Biochemist: The target is a DUF4864 domain-containing protein from Aminobacter carboxidus: MRSAAIALMLLVLALPARADHFSIHEVQKTITEQITAFRSGDHARAYELSAPNVRENYPTLASYMALIKDSFQPIADARAFVFGPVDEINISTITQEVIIEGSDGGTYQAFYTLELQGDGVWRITGVTIQQANDRLI

The starting nanobody, numbered sequentially along its chain, is: QVQLQESGGGLVQPGGSLRLSCAASGFTIINAFMRWYRQAPGEEREFVAFIAGDNGYTNYADSVKGRFTISRDNGKNTLYLQMNSLKPEDTAVYFCVALIGGGSYSWGQGTQVTVSS

Structural biologist: All structures and outcomes here come from prediction, not measurement, and real binding may differ.

Biochemist: What does F33E+Y105R do to the starting design?

Structural biologist: Computed binding goes down. The binder's Phe33, in CDR1, lies against the target's Phe81, Val82, Ile99, Ile100, Glu101 and Thr107. Its Tyr105, in CDR3, touches the target's Asn133, Asp134 and Leu136, hydrogen-bonding to Asp134. With both rings replaced by charges, no reliable pose emerges. Glutamate probably suits that largely hydrophobic patch badly, though either mutation could be responsible.

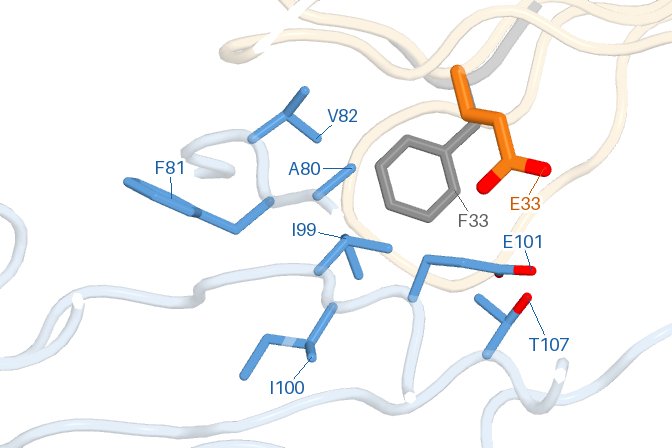
F33E is overlaid on the earlier pose, old side chain gray and new orange, with target residues including Phe81, Val82 and Ile99 in blue. The close-ups each come from a single predicted structure, whose polar contacts are dashed; a bond that most other predictions lack is treated as absent in the text.

Biochemist: How about R35F+L99W?

Structural biologist: The pair is predicted to be harmful. In the baseline, the binder's Arg35 hydrogen-bonds to the target's Thr107, and its Leu99 rests on the target's Ile99. The candidate has no dependable placement. Losing the hydrogen bond or crowding the interface with rings could explain that.

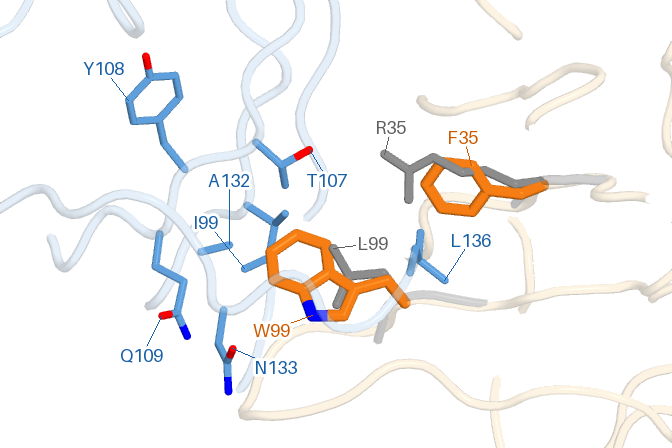
R35F+L99W is overlaid on the earlier pose near the target's Ile99, Thr107 and Leu136.

Biochemist: And V97K, at the base of CDR3?

Structural biologist: That is a far better predicted binder, and it becomes the baseline. Valine makes no lasting target contact. Lysine hydrogen-bonds to the backbone of the target's Arg135, Leu136 and Ile137, the end of the chain shown, and leans on the last two. Its length and positive tip seem suited to reaching backbone oxygens. Other binder residues join in: Arg35 touches Ile137, the framework's Tyr37 bonds to that residue's backbone, and Leu99 meets Leu136.

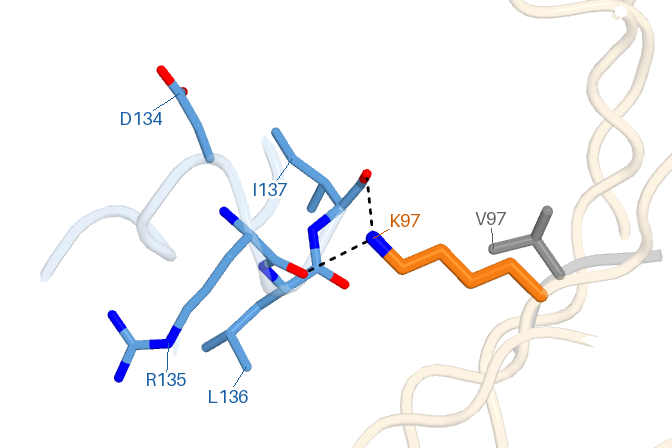
V97K is shown with the target's Asp134, Arg135, Leu136 and Ile137.

Biochemist: What happens with F50L+N55Y in CDR2?

Structural biologist: The modelled interaction gets stronger, so both are carried forward. Leucine sits against the target's Glu101, as phenylalanine does. The binder's Asn55 only grazes the target's Arg79 in the baseline, and tyrosine finds no consistent partner. These contacts don't explain the gain or assign it to either mutation.

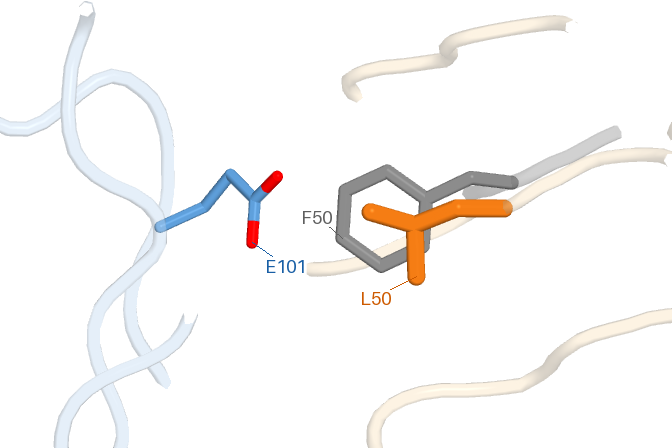
F50L is shown beside the target's Glu101.

Biochemist: What about F33W+R35L?

Structural biologist: Computed binding drops sharply. The binder gives up Phe33's broad packing along with Arg35, which bonds to the target's Thr107 and touches Ile137, and no convincing pose remains. Tryptophan may be too bulky, and leucine cannot supply that hydrogen bond, but their effects are inseparable here.

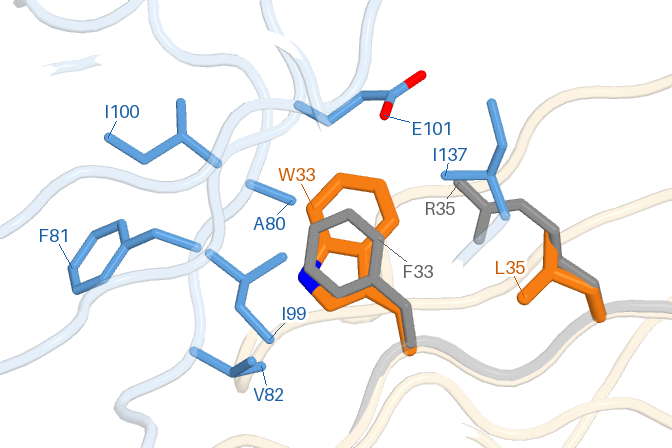
F33W+R35L is overlaid on the earlier pose near the target's Phe81, Ile99, Glu101 and Ile137.

Biochemist: Suppose K97V restores the valine?

Structural biologist: The result is a much poorer predicted binder. Lysine's bonds to the target's Arg135 and Ile137 backbone vanish, and valine offers nothing in their place. The binder's Arg35 and Tyr37 also let go of Ile137, and its Leu99 leaves Leu136. This suggests that Lys97 holds the target's tail where those neighbors can reach it.

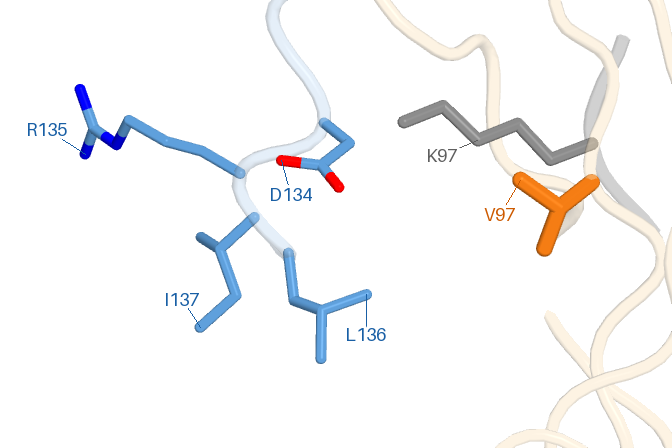
K97V is shown with the target's tail, Asp134 to Ile137.

Biochemist: How does F33Q+Y105E fare?

Structural biologist: It is predicted to be very harmful. The binder adopts a different pose, with Gln33 hydrogen-bonding to the target's Thr95 and Thr113 instead of covering the patch around Phe81. Glu105 has no stable contact, whereas the baseline's tyrosine lies on the target's Arg135 and Leu136. The new polar bonds apparently cannot replace the lost packing.

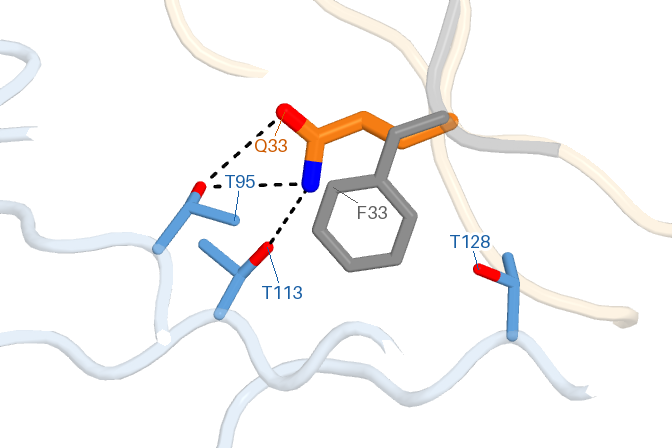
F33Q is shown near the target's Thr95, Thr113 and Thr128, with the old binder overlaid on the new pose.

Biochemist: And R35E by itself?

Structural biologist: The modelled interaction gets much weaker. Arginine's contacts with the target's Thr107 and Ile137 give way to an uncertain pose. Glutamate is shorter and would put negative charge near the target's Glu101, so both reach and repulsion may matter.

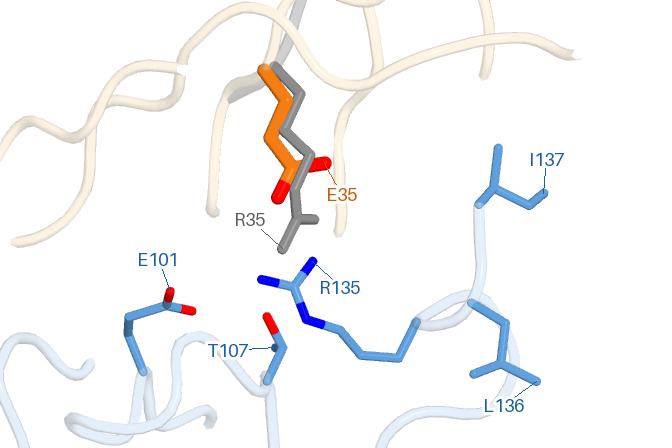
R35E is shown with the target's Glu101, Thr107 and Ile137.

Biochemist: F33Y adds just a hydroxyl. What does that do?

Structural biologist: Computed binding falls steeply, and the binder can no longer be placed reliably. Phe33 is surrounded by target residues including Phe81, Val82 and Ile99. I infer a snug, mostly nonpolar site with no room or partner for a hydroxyl, which also fits the poor showing of candidates with larger or more polar residues there.

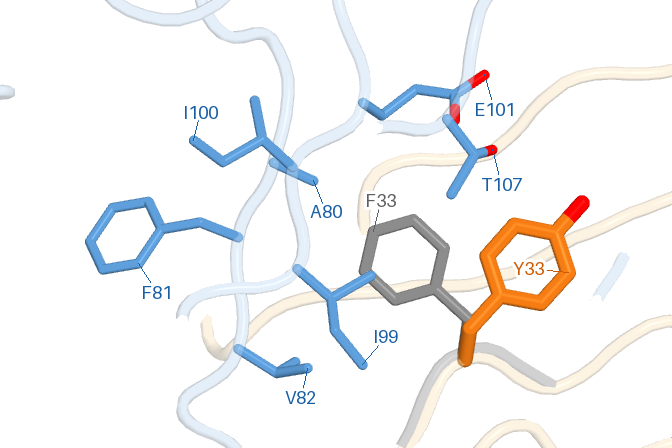
F33Y is overlaid on the earlier pose among the target's Phe81, Val82, Ile99 and Ile100.

Biochemist: What comes of G101Q+Y105I in CDR3?

Structural biologist: A far poorer predicted binder. The binder's Gly101 skims the target's Gly84, Pro85, Glu97 and Ile99, while glutamine settles against Phe83. Ile105 keeps tyrosine's partners, Arg135 and Leu136. The binder's Gly102 trades its backbone bond to the target's Glu97 for one to Phe83, Phe33 shifts from Thr107 to Ala80, and Lys97 stops packing against Ile137. Arg35 gains a bond to the target's Leu136 backbone, but the rearranged fit seems worse, whichever mutation drives it.

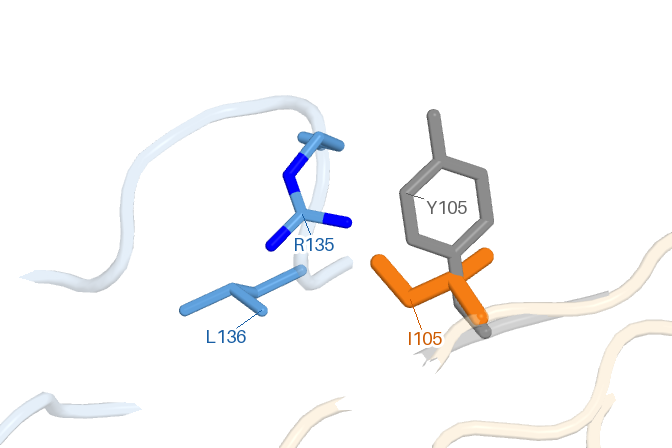
Y105I is shown by the target's Arg135 and Leu136, with the old binder overlaid on the new pose.

Biochemist: And F33Y+A52G?

Structural biologist: This combination is predicted to be severely harmful. The binder's Ala52, in CDR2, only brushes the target's Ala80, and trimming it while replacing Phe33 leaves no credible pose. F33Y does comparable damage alone, so glycine provides no rescue, and its own effect is unknown.

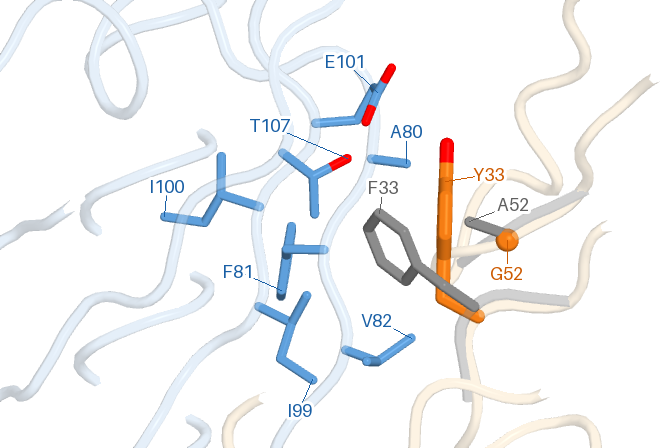
F33Y+A52G is overlaid on the earlier pose near the target's Ala80, Phe81 and Val82.

Biochemist: What does L99V give?

Structural biologist: A much weaker modelled interaction. The binder's leucine spans the target's Ile99 and Leu136, but valine reaches only Leu136. The binder's Phe33 also moves from Thr107 to Ala80, and its Tyr37 loses the bond to Ile137. Being hydrophobic is apparently not enough, since the side chain must bridge strand and tail.

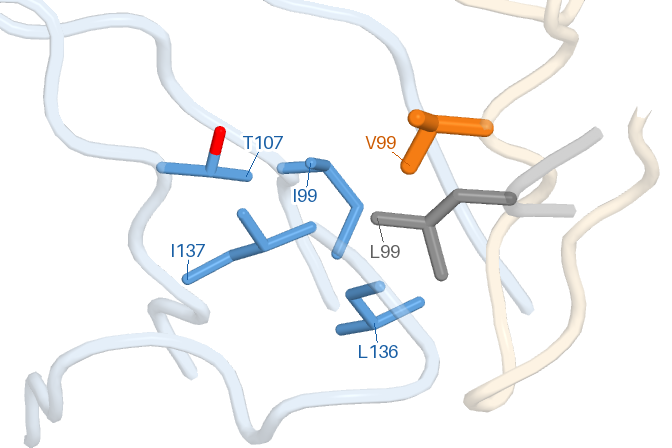
L99V is shown with the target's Ile99, Thr107, Leu136 and Ile137.

Biochemist: How about I30V+N31E in CDR1?

Structural biologist: Computed binding goes down a long way, with no trustworthy pose. Both original residues lightly touch the target's Val82, and Asn31 also brushes Phe83. Such slight contacts don't explain the loss. The added charge or an altered loop shape might.

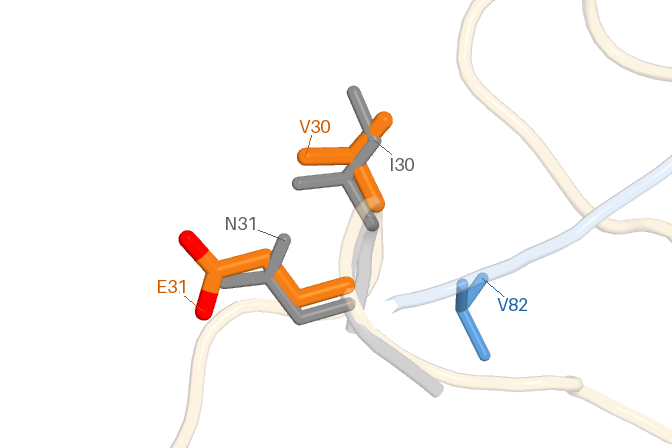
I30V+N31E is shown near the target's Val82.

Biochemist: And I30T+Y105W?

Structural biologist: That makes a much poorer predicted binder, and its placement is uncertain. The binder's Ile30 hardly meets the target's Val82, while Tyr105 rests on Arg135 and Leu136. A larger ring might disturb that tail, or threonine might unsettle CDR1. The pair doesn't distinguish these possibilities.

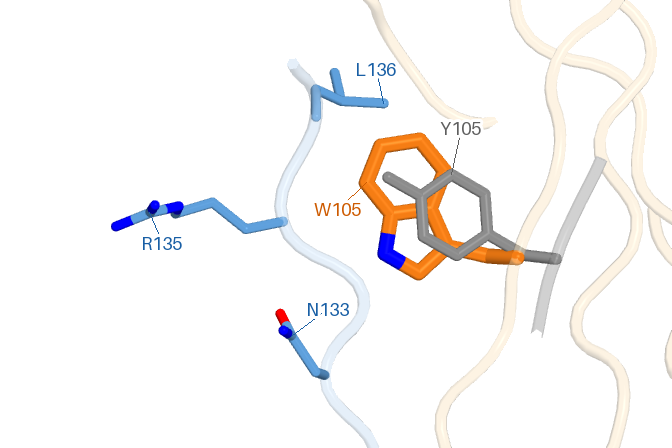
Y105W is shown with the target's Asn133, Arg135 and Leu136.

Biochemist: What is the effect of L99N?

Structural biologist: It is predicted to be highly harmful. Asparagine abandons the target's Ile99 and Leu136 and hydrogen-bonds to Asp134. The binder's Arg35 and Tyr37 also switch from Ile137 to Asp134, with Arg35 forming a salt bridge, and Lys97 loses its bond to Arg135. The tail seems to slip out of register. As with valine, losing leucine's nonpolar bridge is the likely cost.

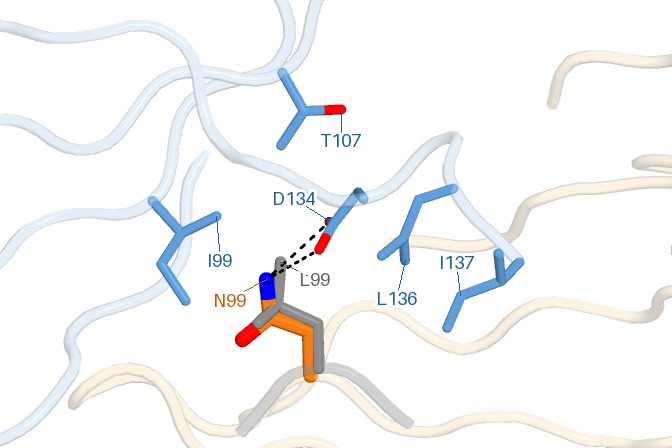
L99N is shown with the target's Ile99, Asp134, Leu136 and Ile137.

Biochemist: What about G103N+S104R in CDR3?

Structural biologist: Computed binding goes up, making this the new baseline. The binder's Gly103 merely skirts the target's Glu97, Gln109 and Leu136, whereas asparagine hydrogen-bonds to Gln109 and nestles against Leu136. Neither serine nor arginine at 104 holds a target contact. The amide pairing is a plausible reason for the gain, though neither mutation is seen alone.

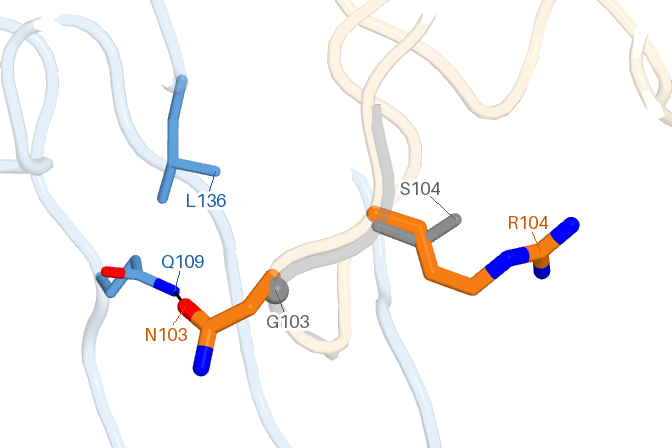
G103N+S104R is shown with the target's Gln109 and Leu136.

Biochemist: And G101S?

Structural biologist: The modelled interaction weakens greatly, leaving no well-defined pose. The binder's glycine passes close to the target's Gly84, Pro85, Glu97 and Ile99. Even a small side chain may crowd that spot or restrict the loop's backbone, which would also fit the rearrangement in the glutamine candidate.

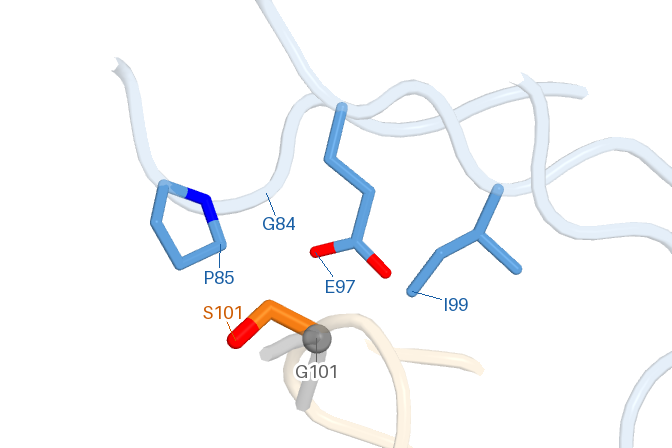
G101S is overlaid on the earlier pose near the target's Gly84, Pro85, Glu97 and Ile99.

Biochemist: How does N31M compare?

Structural biologist: It is predicted to be harmless, with no clear gain, so the baseline keeps asparagine. Both side chains just graze the target's Val82 and Phe83, suggesting that methionine's extra nonpolar surface goes unused.

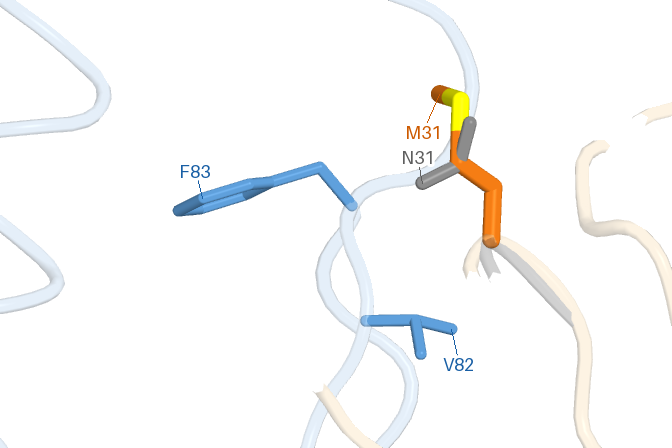
N31M is shown beside the target's Val82 and Phe83.

Biochemist: Which design comes out best overall?

Structural biologist: The one carrying F50L+N55Y+V97K+G103N+S104R, a far better predicted binder than the start, with a confidently modelled interface: QVQLQESGGGLVQPGGSLRLSCAASGFTIINAFMRWYRQAPGEEREFVALIAGDYGYTNYADSVKGRFTISRDNGKNTLYLQMNSLKPEDTAVYFCKALIGGNRYSWGQGTQVTVSS

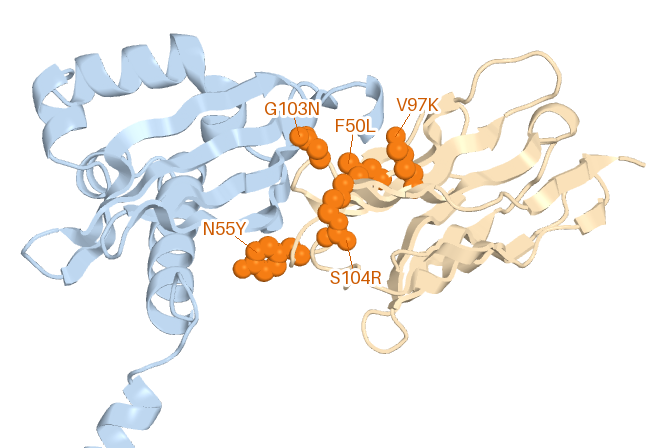
The final complex has the target in pale blue, the binder in pale orange and side chains that differ from the start as orange spheres.

Biochemist: So what does this target want from a binder?

Structural biologist: The predictions favor gripping its strands and its tail together. On the strands, the binder's Phe33 covers the patch around Phe81, Val82 and Ile99, and its Arg35 bonds to Thr107 and, in the final model, forms a salt bridge with Glu101. The binder's Leu50 and Tyr57 also lie against Glu101, with Tyr57 extending to Arg79 and Ala80.

For the tail, they favor a long, positive side chain at binder position 97, where lysine bonds to the target's backbone, supported by Tyr37 at Ile137 and Tyr105 on Arg135 and Leu136. Leucine at 99 links the two surfaces. Glycine at 101 appears to let CDR3 approach closely, beside Gly102's backbone bond to the target's Glu97, and an amide at 103 can engage Gln109.

They disfavor a hydroxyl on the binder's Phe33, and probably bulkier or more polar replacements too, along with negative charge at 35, valine at 97, a shorter or polar residue at 99, and even a small side chain at 101. New hydrogen bonds elsewhere do not make up for losing that fit.